# Reading a Binding Site One Edit at a Time: A Minibinder Against a GIY-YIG Nuclease Family Protein

The target is a GIY-YIG nuclease family protein from Deinococcus, and the sequence shown may be one domain of it. The binder is a 92-residue minibinder.

Target sequence: MTQKYKGFTPVMGIWIIRNHKNGKVLLGANEHVQGKLNAHQFQLKMGSHMVKALQQDWNAQSPEDFTFEVLDVLEPDPAKGEHYDYRDDLKDLEALWLEQLQPYEPVGYHRKRK

Starting binder sequence: QTREEVKEEFQKIAGKRYSEITSEFLFEQFIKIIRIFKENSGGSVADLSSEEEREKFFELLSSEQKVVFRMIERFLFRRHPALYRRIIEVLQ

Backbone model:
Amino acid sequence: MTQKYKGFTPVMGIWIIRNHKNGKVLLGANEHVQGKLNAHQFQLKMGSHMVKALQQDWNAQSPEDFTFEVLDVLEPDPAKGEHYDYRDDLKDLEALWLEQLQPYEPVGYHRKRK
Amino acid sequence: QTREEVKEEFQKIAGKRYSEITSEFLFEQFIKIIRIFKENSGGSVADLSSEEEREKFFELLSSEQKVVFRMIERFLFRRHPALYRRIIEVLQ
Repeated sequence: MTQKYKGFTPVMGIWIIRNHKNGKVLLGANEHVQGKLNAHQFQLKMGSHMVKALQQDWNAQSPEDFTFEVLDVLEPDPAKGEHYDYRDDLKDLEALWLEQLQPYEPVGYHRKRK
Repeated sequence: QTREEVKEEFQKIAGKRYSEITSEFLFEQFIKIIRIFKENSGGSVADLSSEEEREKFFELLSSEQKVVFRMIERFLFRRHPALYRRIIEVLQ
């Protein structure tokens, strides 16, 4: 049995970064959550992450304090063509997790709107 | 038809798109949304497939419930109106 295609298929869904020392999280939607998590790790290691509070904590803590996880998945609809746009579905799922976790400053890494 | 039977059917449909945990949460919240609409409509629930009826009751929902309702609108009201009606019948 081969699994080569399973390992190369992008997973759509919600990624999450958890700081286990303070309980703060950052989450978001992406059409390729594994790629997004890899990009986050690279940016934190380079000192260039856009979320300043997360970068500050990363610089002050051990990398072992943080996890980079797939929080939830969105399955493509087999009835839809290859060009179907899942951005609205991803936006809905992201909004659901934001409501559930409320990860806004000061208890999370997200900024509240105005 | 029982609540458990409609829950299983809902979760099979939602599970084609969402995780098991998310599908279960969506069903639980949908039941709560229907009860809110029923309580505010004199004991019966308006046809949620109608945009006019959705606007009428949508502002009664919490922010989380509004997100859930929009998700259900996308996969259930448009594609599976018979399941919607069966859920309402089970709650009456």

Every structure and every outcome below was computed; nothing was measured in a laboratory.

## The site and the starting interface

The target's site combines two kinds of surface. One is acidic, with D77, D88, D89, D92 and E99. The other is greasy, with L74, L93, L96 and W97. K80 adds a positive charge near D77.

In the starting model, the binder's R17, at the end of helix 1, paired with the target's D77 and D89, while its backbone hydrogen-bonded to the backbone of E75. Y18, in the next loop, rested on L74 and L93. S19 and T22 each hydrogen-bonded to D72. F25 on helix 2 lay against L96 and Q100. On helix 4, V67 and M71 covered parts of the target's helix, and R74 paired with D89 and D92.

Each step below tested one or more edits on the reference, meaning the best design so far.

## Helix 4 and the loop after it

The first step made a single edit, V to A at position 67, in the middle of helix 4. The predicted affinity improved, and the edit was carried forward. V67 had sat against the target's A95 and L96; the smaller A67 touched D92 instead. Nearby, the binder's R70 gained a salt bridge with D92. A likely reason is that a smaller side chain left room for the helix to settle differently.

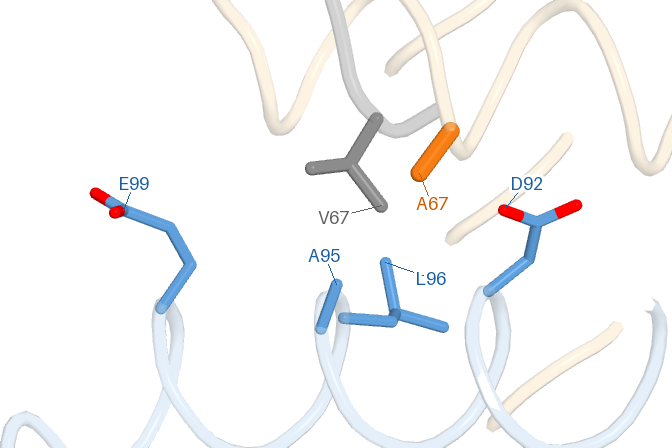
V to A at position 67, with the old side chain in gray, the new one in orange, and the target's D92, A95, L96 and E99 in blue. In every panel, a dashed line is a polar contact in that particular model; the text counts only contacts that most of the models share.

The next step changed R to M at position 79, in the loop after helix 4. The predicted verdict was neutral for binding, so the reference stayed as it was. R79 had formed a salt bridge with the target's D77 but also sat near K80, another positive charge. M79 made no lasting contact. Perhaps the attraction and the repulsion had roughly cancelled.

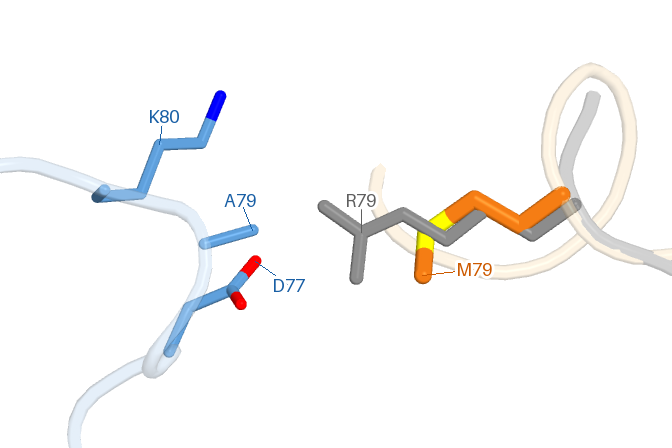
R to M at position 79, shown with the target's D77, A79 and K80.

## The 18–19 loop and helix 2

Four edits came together next: Y to R at 18, S to T at 19, F to L at 25 and A to I at 67. Binding was predicted to be far worse than that of the reference, and the edits were dropped. Y18 had rested on the target's L74, S19 had hydrogen-bonded to D72, F25 had covered L96 and Q100, and A67 had touched D92. The model could no longer place the binder reliably, so there were no new contacts to read. A charged arginine beside L74 may have hurt, but no single edit can be blamed.

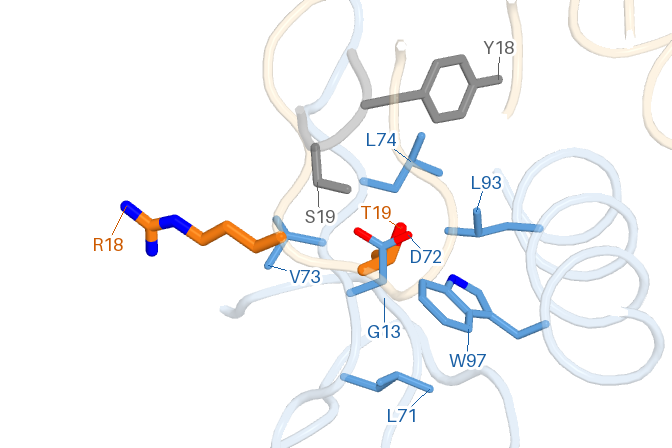
Y to R at position 18 and S to T at position 19, laid onto the earlier pose near the target's G13, L71, D72, V73, L74, L93 and W97.

The following step changed T to M at 22 and F to I at 25, both on helix 2, and I to M at 87 on helix 5. Against this target, the variant was predicted to be a better binder than the reference, and it became the new one. T22 gave up its hydrogen bond to D72, and M22 instead covered L93, L96 and W97. I25 kept its contact with Q100 but not with L96, and position 87 touched nothing before or after. The long, greasy M22 probably suited its greasy neighbors, though the three edits were not separated.

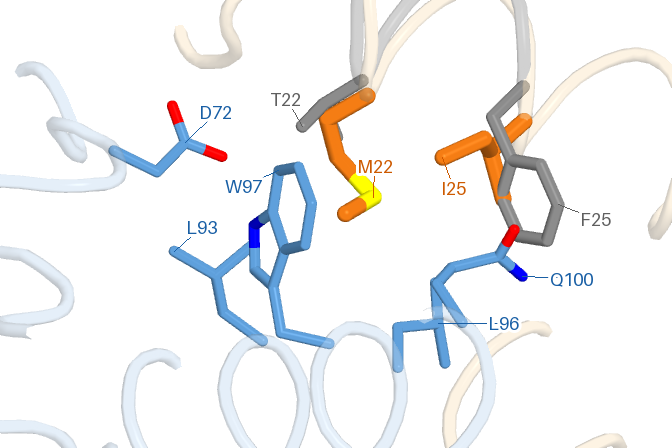
T to M at position 22 and F to I at position 25, shown with the target's D72, L93, L96, W97 and Q100.

Then came M to S at 22, L to M at 26 and Q to N at 29, all on helix 2, with R to F at 70 on helix 4. With these in the sequence, affinity was predicted to be far lower, and the reference stood. S22 recovered a hydrogen bond to D72 but lost the packing on L93, L96 and W97. M26 gained some contact with L96, and N29 only grazed Q100. F70 lost the salt bridge that R70 had made with D92. Losing that charge pair may have contributed, as may the loss of greasy contact at 22.

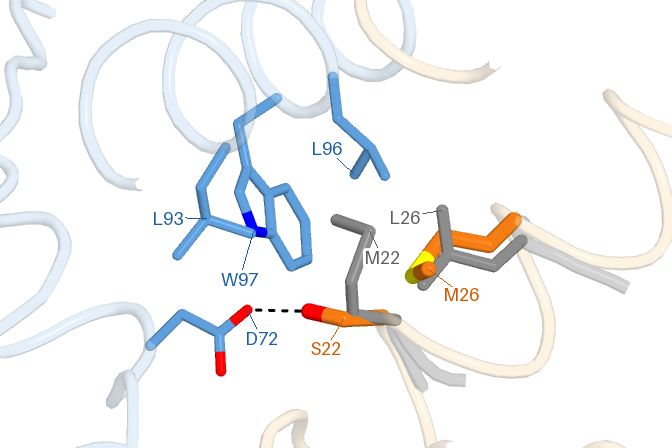
M to S at position 22 and L to M at position 26, shown with the target's D72, L93, L96 and W97.

## Around E99 and the acidic patch

The next edits were S to H at 19, I to W at 21 and E to Y at 64. Benchmarked against the reference, the variant was predicted to rank far lower, and it was set aside. S19 had hydrogen-bonded to D72, and I21 on helix 2 had lain against W97. E64, on helix 4, had packed on E99 despite sharing its negative charge. No dependable pose came back. All three replacements were bulkier, which may have crowded the interface.

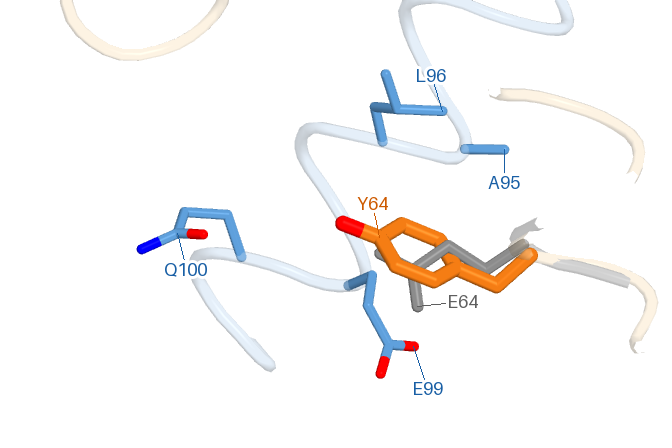
E to Y at position 64, shown with the target's A95, L96, E99 and Q100.

Another set joined L to M at 26, F to L at 75, R to D at 78 and P to L at 81. Predicted affinity improved, and all four edits entered the reference. Position 26 made only marginal contact with L96 before and after, while 75 and 81 touched nothing in either version. D78, in the loop after helix 4, formed a new salt bridge with the target's K80. Y18 also gained a hydrogen bond to D89. The opposite charges of D78 and K80 offer a plausible reason, but the edits were tested only as a group.

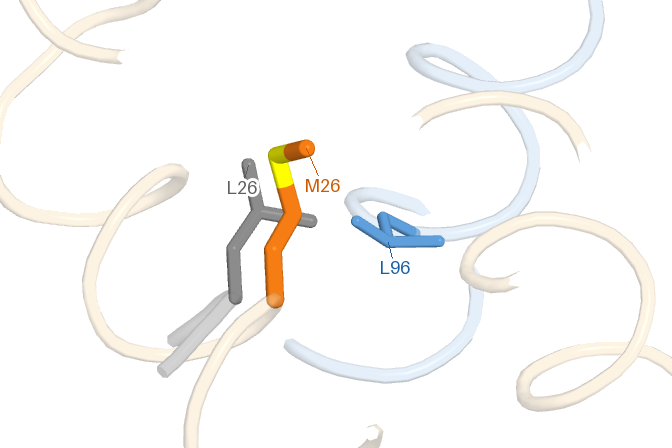
L to M at position 26, shown with the target's L96.

R to H at 17, E to T at 64, M to F at 71 and R to D at 74 were tried next. The predicted verdict was strongly destabilizing for binding, and the reference was kept. R17 had paired with D77 and packed on P76, with its backbone bonded to E75. E64 had packed on E99, and M71 on D92, L93 and L96. R74 had formed salt bridges with D89 and D92. The variant had no trustworthy pose. An aspartate at 74 would face acidic residues, so repulsion is a reasonable suspect among the four.

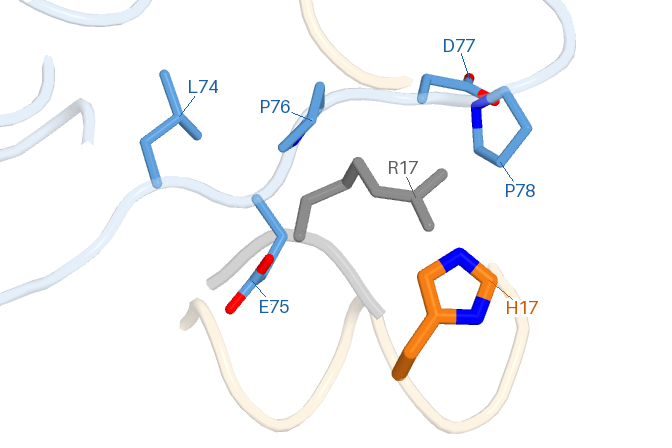
R to H at position 17, laid onto the earlier pose near the target's L74, E75, P76, D77 and P78.

## Helix 2 over L93, L96 and W97

This step combined K to R at 16, M to A at 22, K to R at 66 and H to Y at 80. Binding was predicted to be worse than that of the reference, which was retained. R16, on helix 1, gained a salt bridge with D77, and positions 66 and 80 touched nothing before or after. A22 made only faint contact with D72, L93 and L96, where M22 had packed firmly on L93, L96 and W97. The shorter side chain probably left that greasy patch poorly covered.

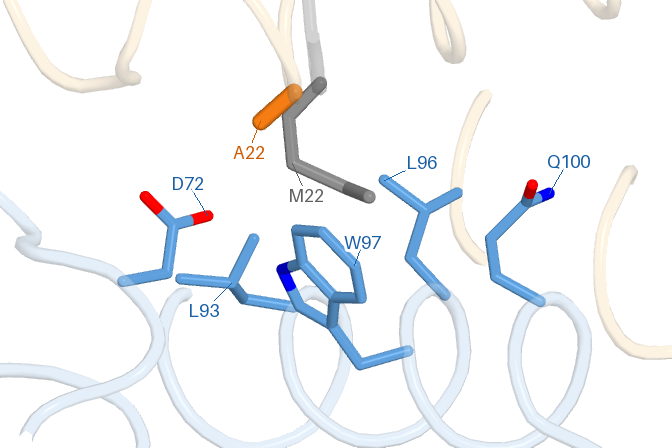
M to A at position 22, shown with the target's D72, L93, L96, W97 and Q100.

The next trio was Y to L at 18, M to E at 22 and E to D at 64. The variant was predicted to be a far worse binder of this target than the reference, so nothing carried over. Y18 had packed on L74 and L93 and hydrogen-bonded to D89, M22 had covered its greasy patch, and E64 had packed on E99. The new arrangement could not be modelled with confidence. A negative charge at 22 would be poorly matched to L93, L96 and W97, though the other edits may share the blame.

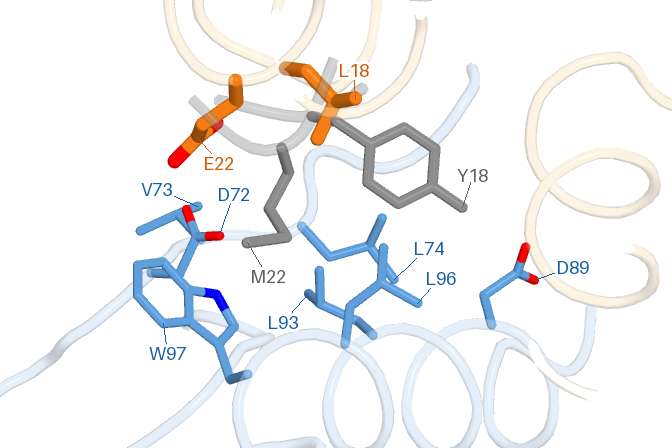
M to E at position 22 and Y to L at position 18, laid onto the earlier pose near the target's D72, V73, L74, D89, L93, L96 and W97.

K to H at 16, E to L at 64 and A to Y at 67 followed. With them in place, affinity was predicted to be lower, and the reference was unchanged. H16 still only brushed E75. L64 packed on L96 as well as E99, and Y67 reached A95 as well as D92. Elsewhere, Y18 lost its contact with L93. The edited positions gained contacts, so the contacts do not readily explain the result.

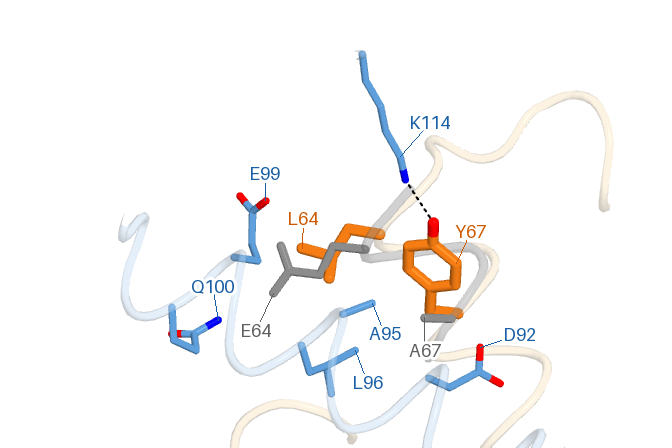
A to Y at position 67 and E to L at position 64, shown with the target's D92, A95, L96, E99, Q100 and K114.

R to A at position 79 was tested alone. It was predicted to rank far below the reference and was rejected. R79 had paired with D77 while sitting near K80, and alanine can do neither. Yet the earlier R to M edit also lost that salt bridge at no predicted cost, in a different reference, so the lost charge alone does not explain the drop.

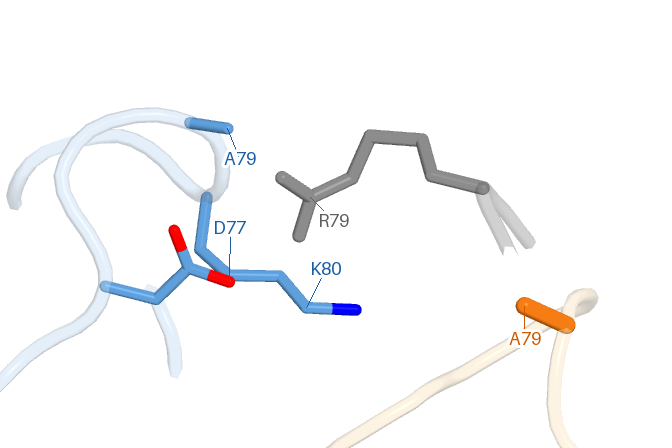
R to A at position 79, laid onto the earlier pose near the target's D77, A79 and K80.

M to F at position 22 was also tested alone. Predicted affinity was severely compromised, and M22 stayed. M22 had packed on L93, L96 and W97; with F22, no reliable pose emerged. Both side chains are greasy, so the bulky, rigid ring may simply have fitted less well.

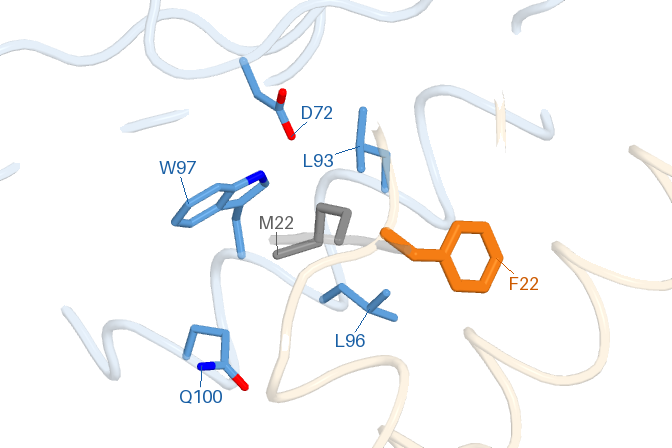
M to F at position 22, laid onto the earlier pose near the target's D72, L93, L96, W97 and Q100.

## The charged edge, from helix 1 to helix 4

Four edits came next: R to M at 17, S to N at 19, M to W at 26 and E to D at 64. The predicted verdict was strongly destabilizing, and none was kept. R17 had paired with D77, S19 had bonded to D72, M26 had only skimmed L96, and E64 had packed on E99. The binder's placement became uncertain. Methionine cannot replace arginine's charge beside D77, which may be part of the cause.

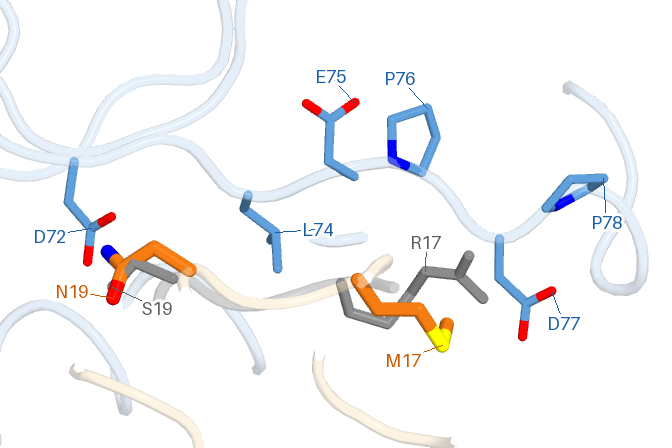
R to M at position 17 and S to N at position 19, laid onto the earlier pose near the target's D72, L74, E75, P76, D77 and P78.

Next were R to A at 17, Y to N at 18, R to K at 70 and M to F at 71. Binding was predicted to be far worse than the reference's, which remained in place. The edits touched R17's pairing with D77, Y18's contacts with L74, L93 and D89, R70's salt bridge with D92, and M71's packing on D92, L93 and L96. No firm pose survived. Lysine keeps the positive charge at 70, so the loss of charge at 17 is a likelier contributor.

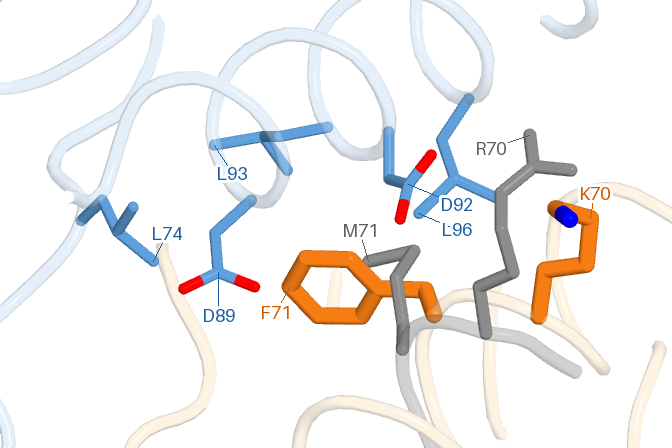
M to F at position 71 and R to K at position 70, shown with the target's L74, D89, D92, L93 and L96.

K to S at position 16 was a lone edit on helix 1. The variant was predicted to be about as good a binder as the reference, so the reference did not change. Both side chains came only marginally near E75. With so little contact to lose, a neutral result is unsurprising.

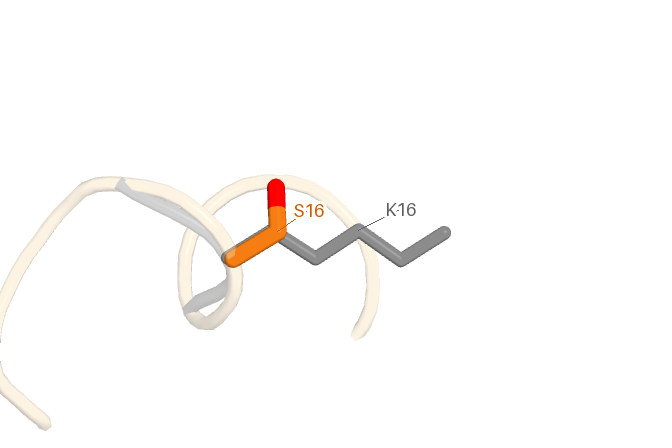
K to S at position 16, where no target residue lies close enough to be drawn.

E to V at 64, V to I at 68, R to N at 70 and R to Y at 79 were then combined. Affinity was predicted to be far lower, and the edits were discarded. E64 had packed on E99, V68 on L96, and R70 and R79 had paired with D92 and D77. The modelled complex lost its definition. Two positive charges facing acidic residues were removed at once, a plausible but unproven reason.

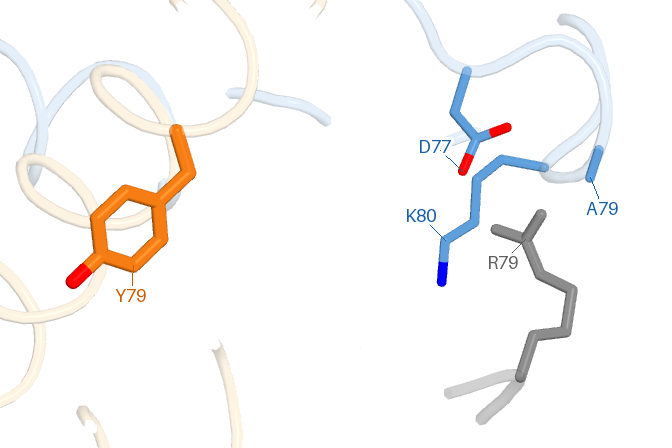
R to Y at position 79, laid onto the earlier pose near the target's D77, A79 and K80.

The next set held R to Q at 17, M to V at 22, R to F at 74 and R to E at 79. It was predicted to rank far below the reference and went no further. R17 and R79 had both paired with D77, R74 with D89 and D92, and M22 had covered L93, L96 and W97. Again, no settled pose was found. Three positive charges disappeared from an acidic site, which probably weighed against the variant.

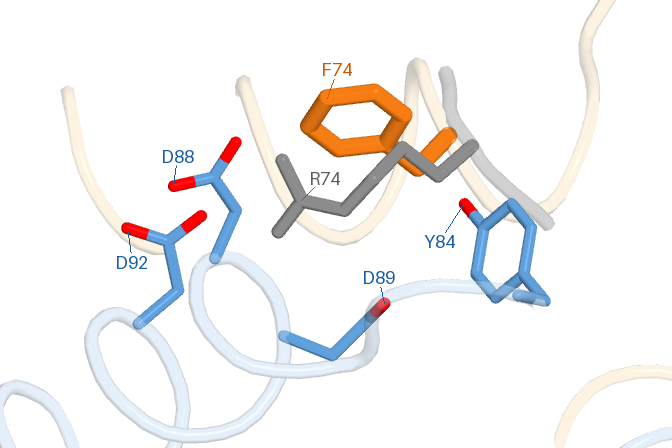
R to F at position 74, laid onto the earlier pose near the target's Y84, D88, D89 and D92.

K to I at 16, R to F at 17 and Y to V at 18 came together after that. Predicted affinity was badly compromised, and the reference stood. K16 had barely met E75, whereas R17 had paired with D77 and Y18 had packed on L74 and L93 and bonded to D89. The model gave no dependable replacement for these contacts. Losing the charge at 17 and the polar group at 18 may both have mattered.

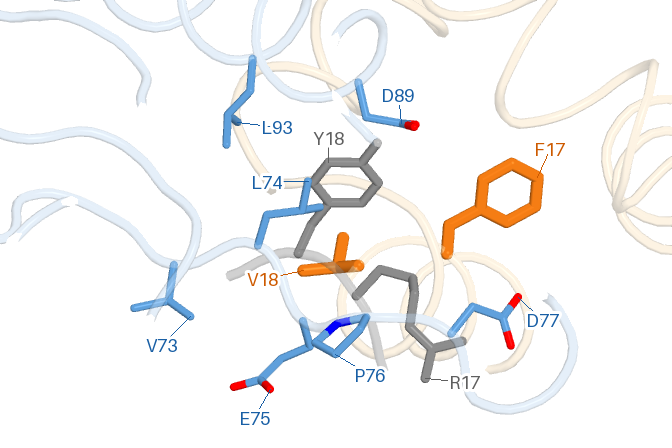
R to F at position 17 and Y to V at position 18, laid onto the earlier pose near the target's V73, L74, E75, P76, D77, D89 and L93.

## The final design

The best design overall was the reference set by the step that introduced M26, L75, D78 and L81. It also carries A67, M22, I25 and M87, and is predicted to bind far better than the start.

Final binder sequence: QTREEVKEEFQKIAGKRYSEIMSEIMFEQFIKIIRIFKENSGGSVADLSSEEEREKFFELLSSEQKAVFRMIERLLFDRHLALYRRMIEVLQ

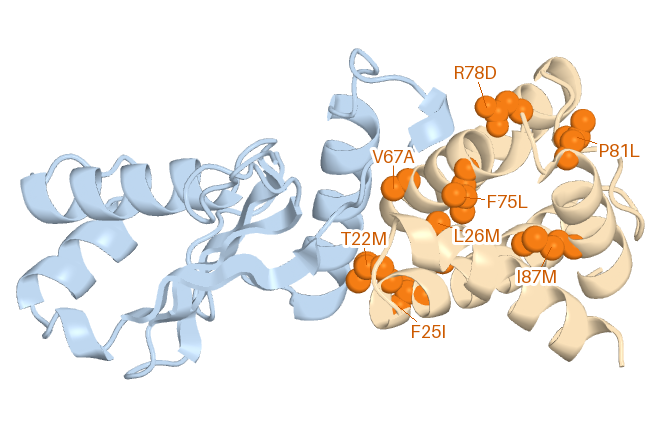
The whole final complex, with the target in pale blue, the binder in pale orange, and side chains that differ from the start as orange spheres.

## What this target wants from a binder

The predictions favor a greasy center framed by positive charge. At position 22, they favor methionine over L93, L96 and W97. Phenylalanine failed there on its own, and alanine, serine, valine and glutamate appeared only in losing groups. At 67, alanine beat valine directly, while isoleucine and tyrosine appeared only in losing sets, so small looks safest.

Arginines at 17, 70 and 74 suit the acidic residues D77, D89 and D92. Every set that replaced one of them lost, but none of these changes was isolated. The same caution applies to Y18, S19, E64 and M71, which are best kept. E64 deserves particular doubt, because it sits beside the like-charged E99.

Position 79 depends on context: methionine was tolerated early, but alanine was costly later, so arginine is the safer choice. Aspartate at 78 may help by pairing with K80, though it arrived with other edits. Position 16 appears more permissive, since serine there was neutral.

The predictions advise against negative charge facing the acidic patch, bulky replacements in the packed center, and changing several contact residues at once, which also hides the cause of a failure.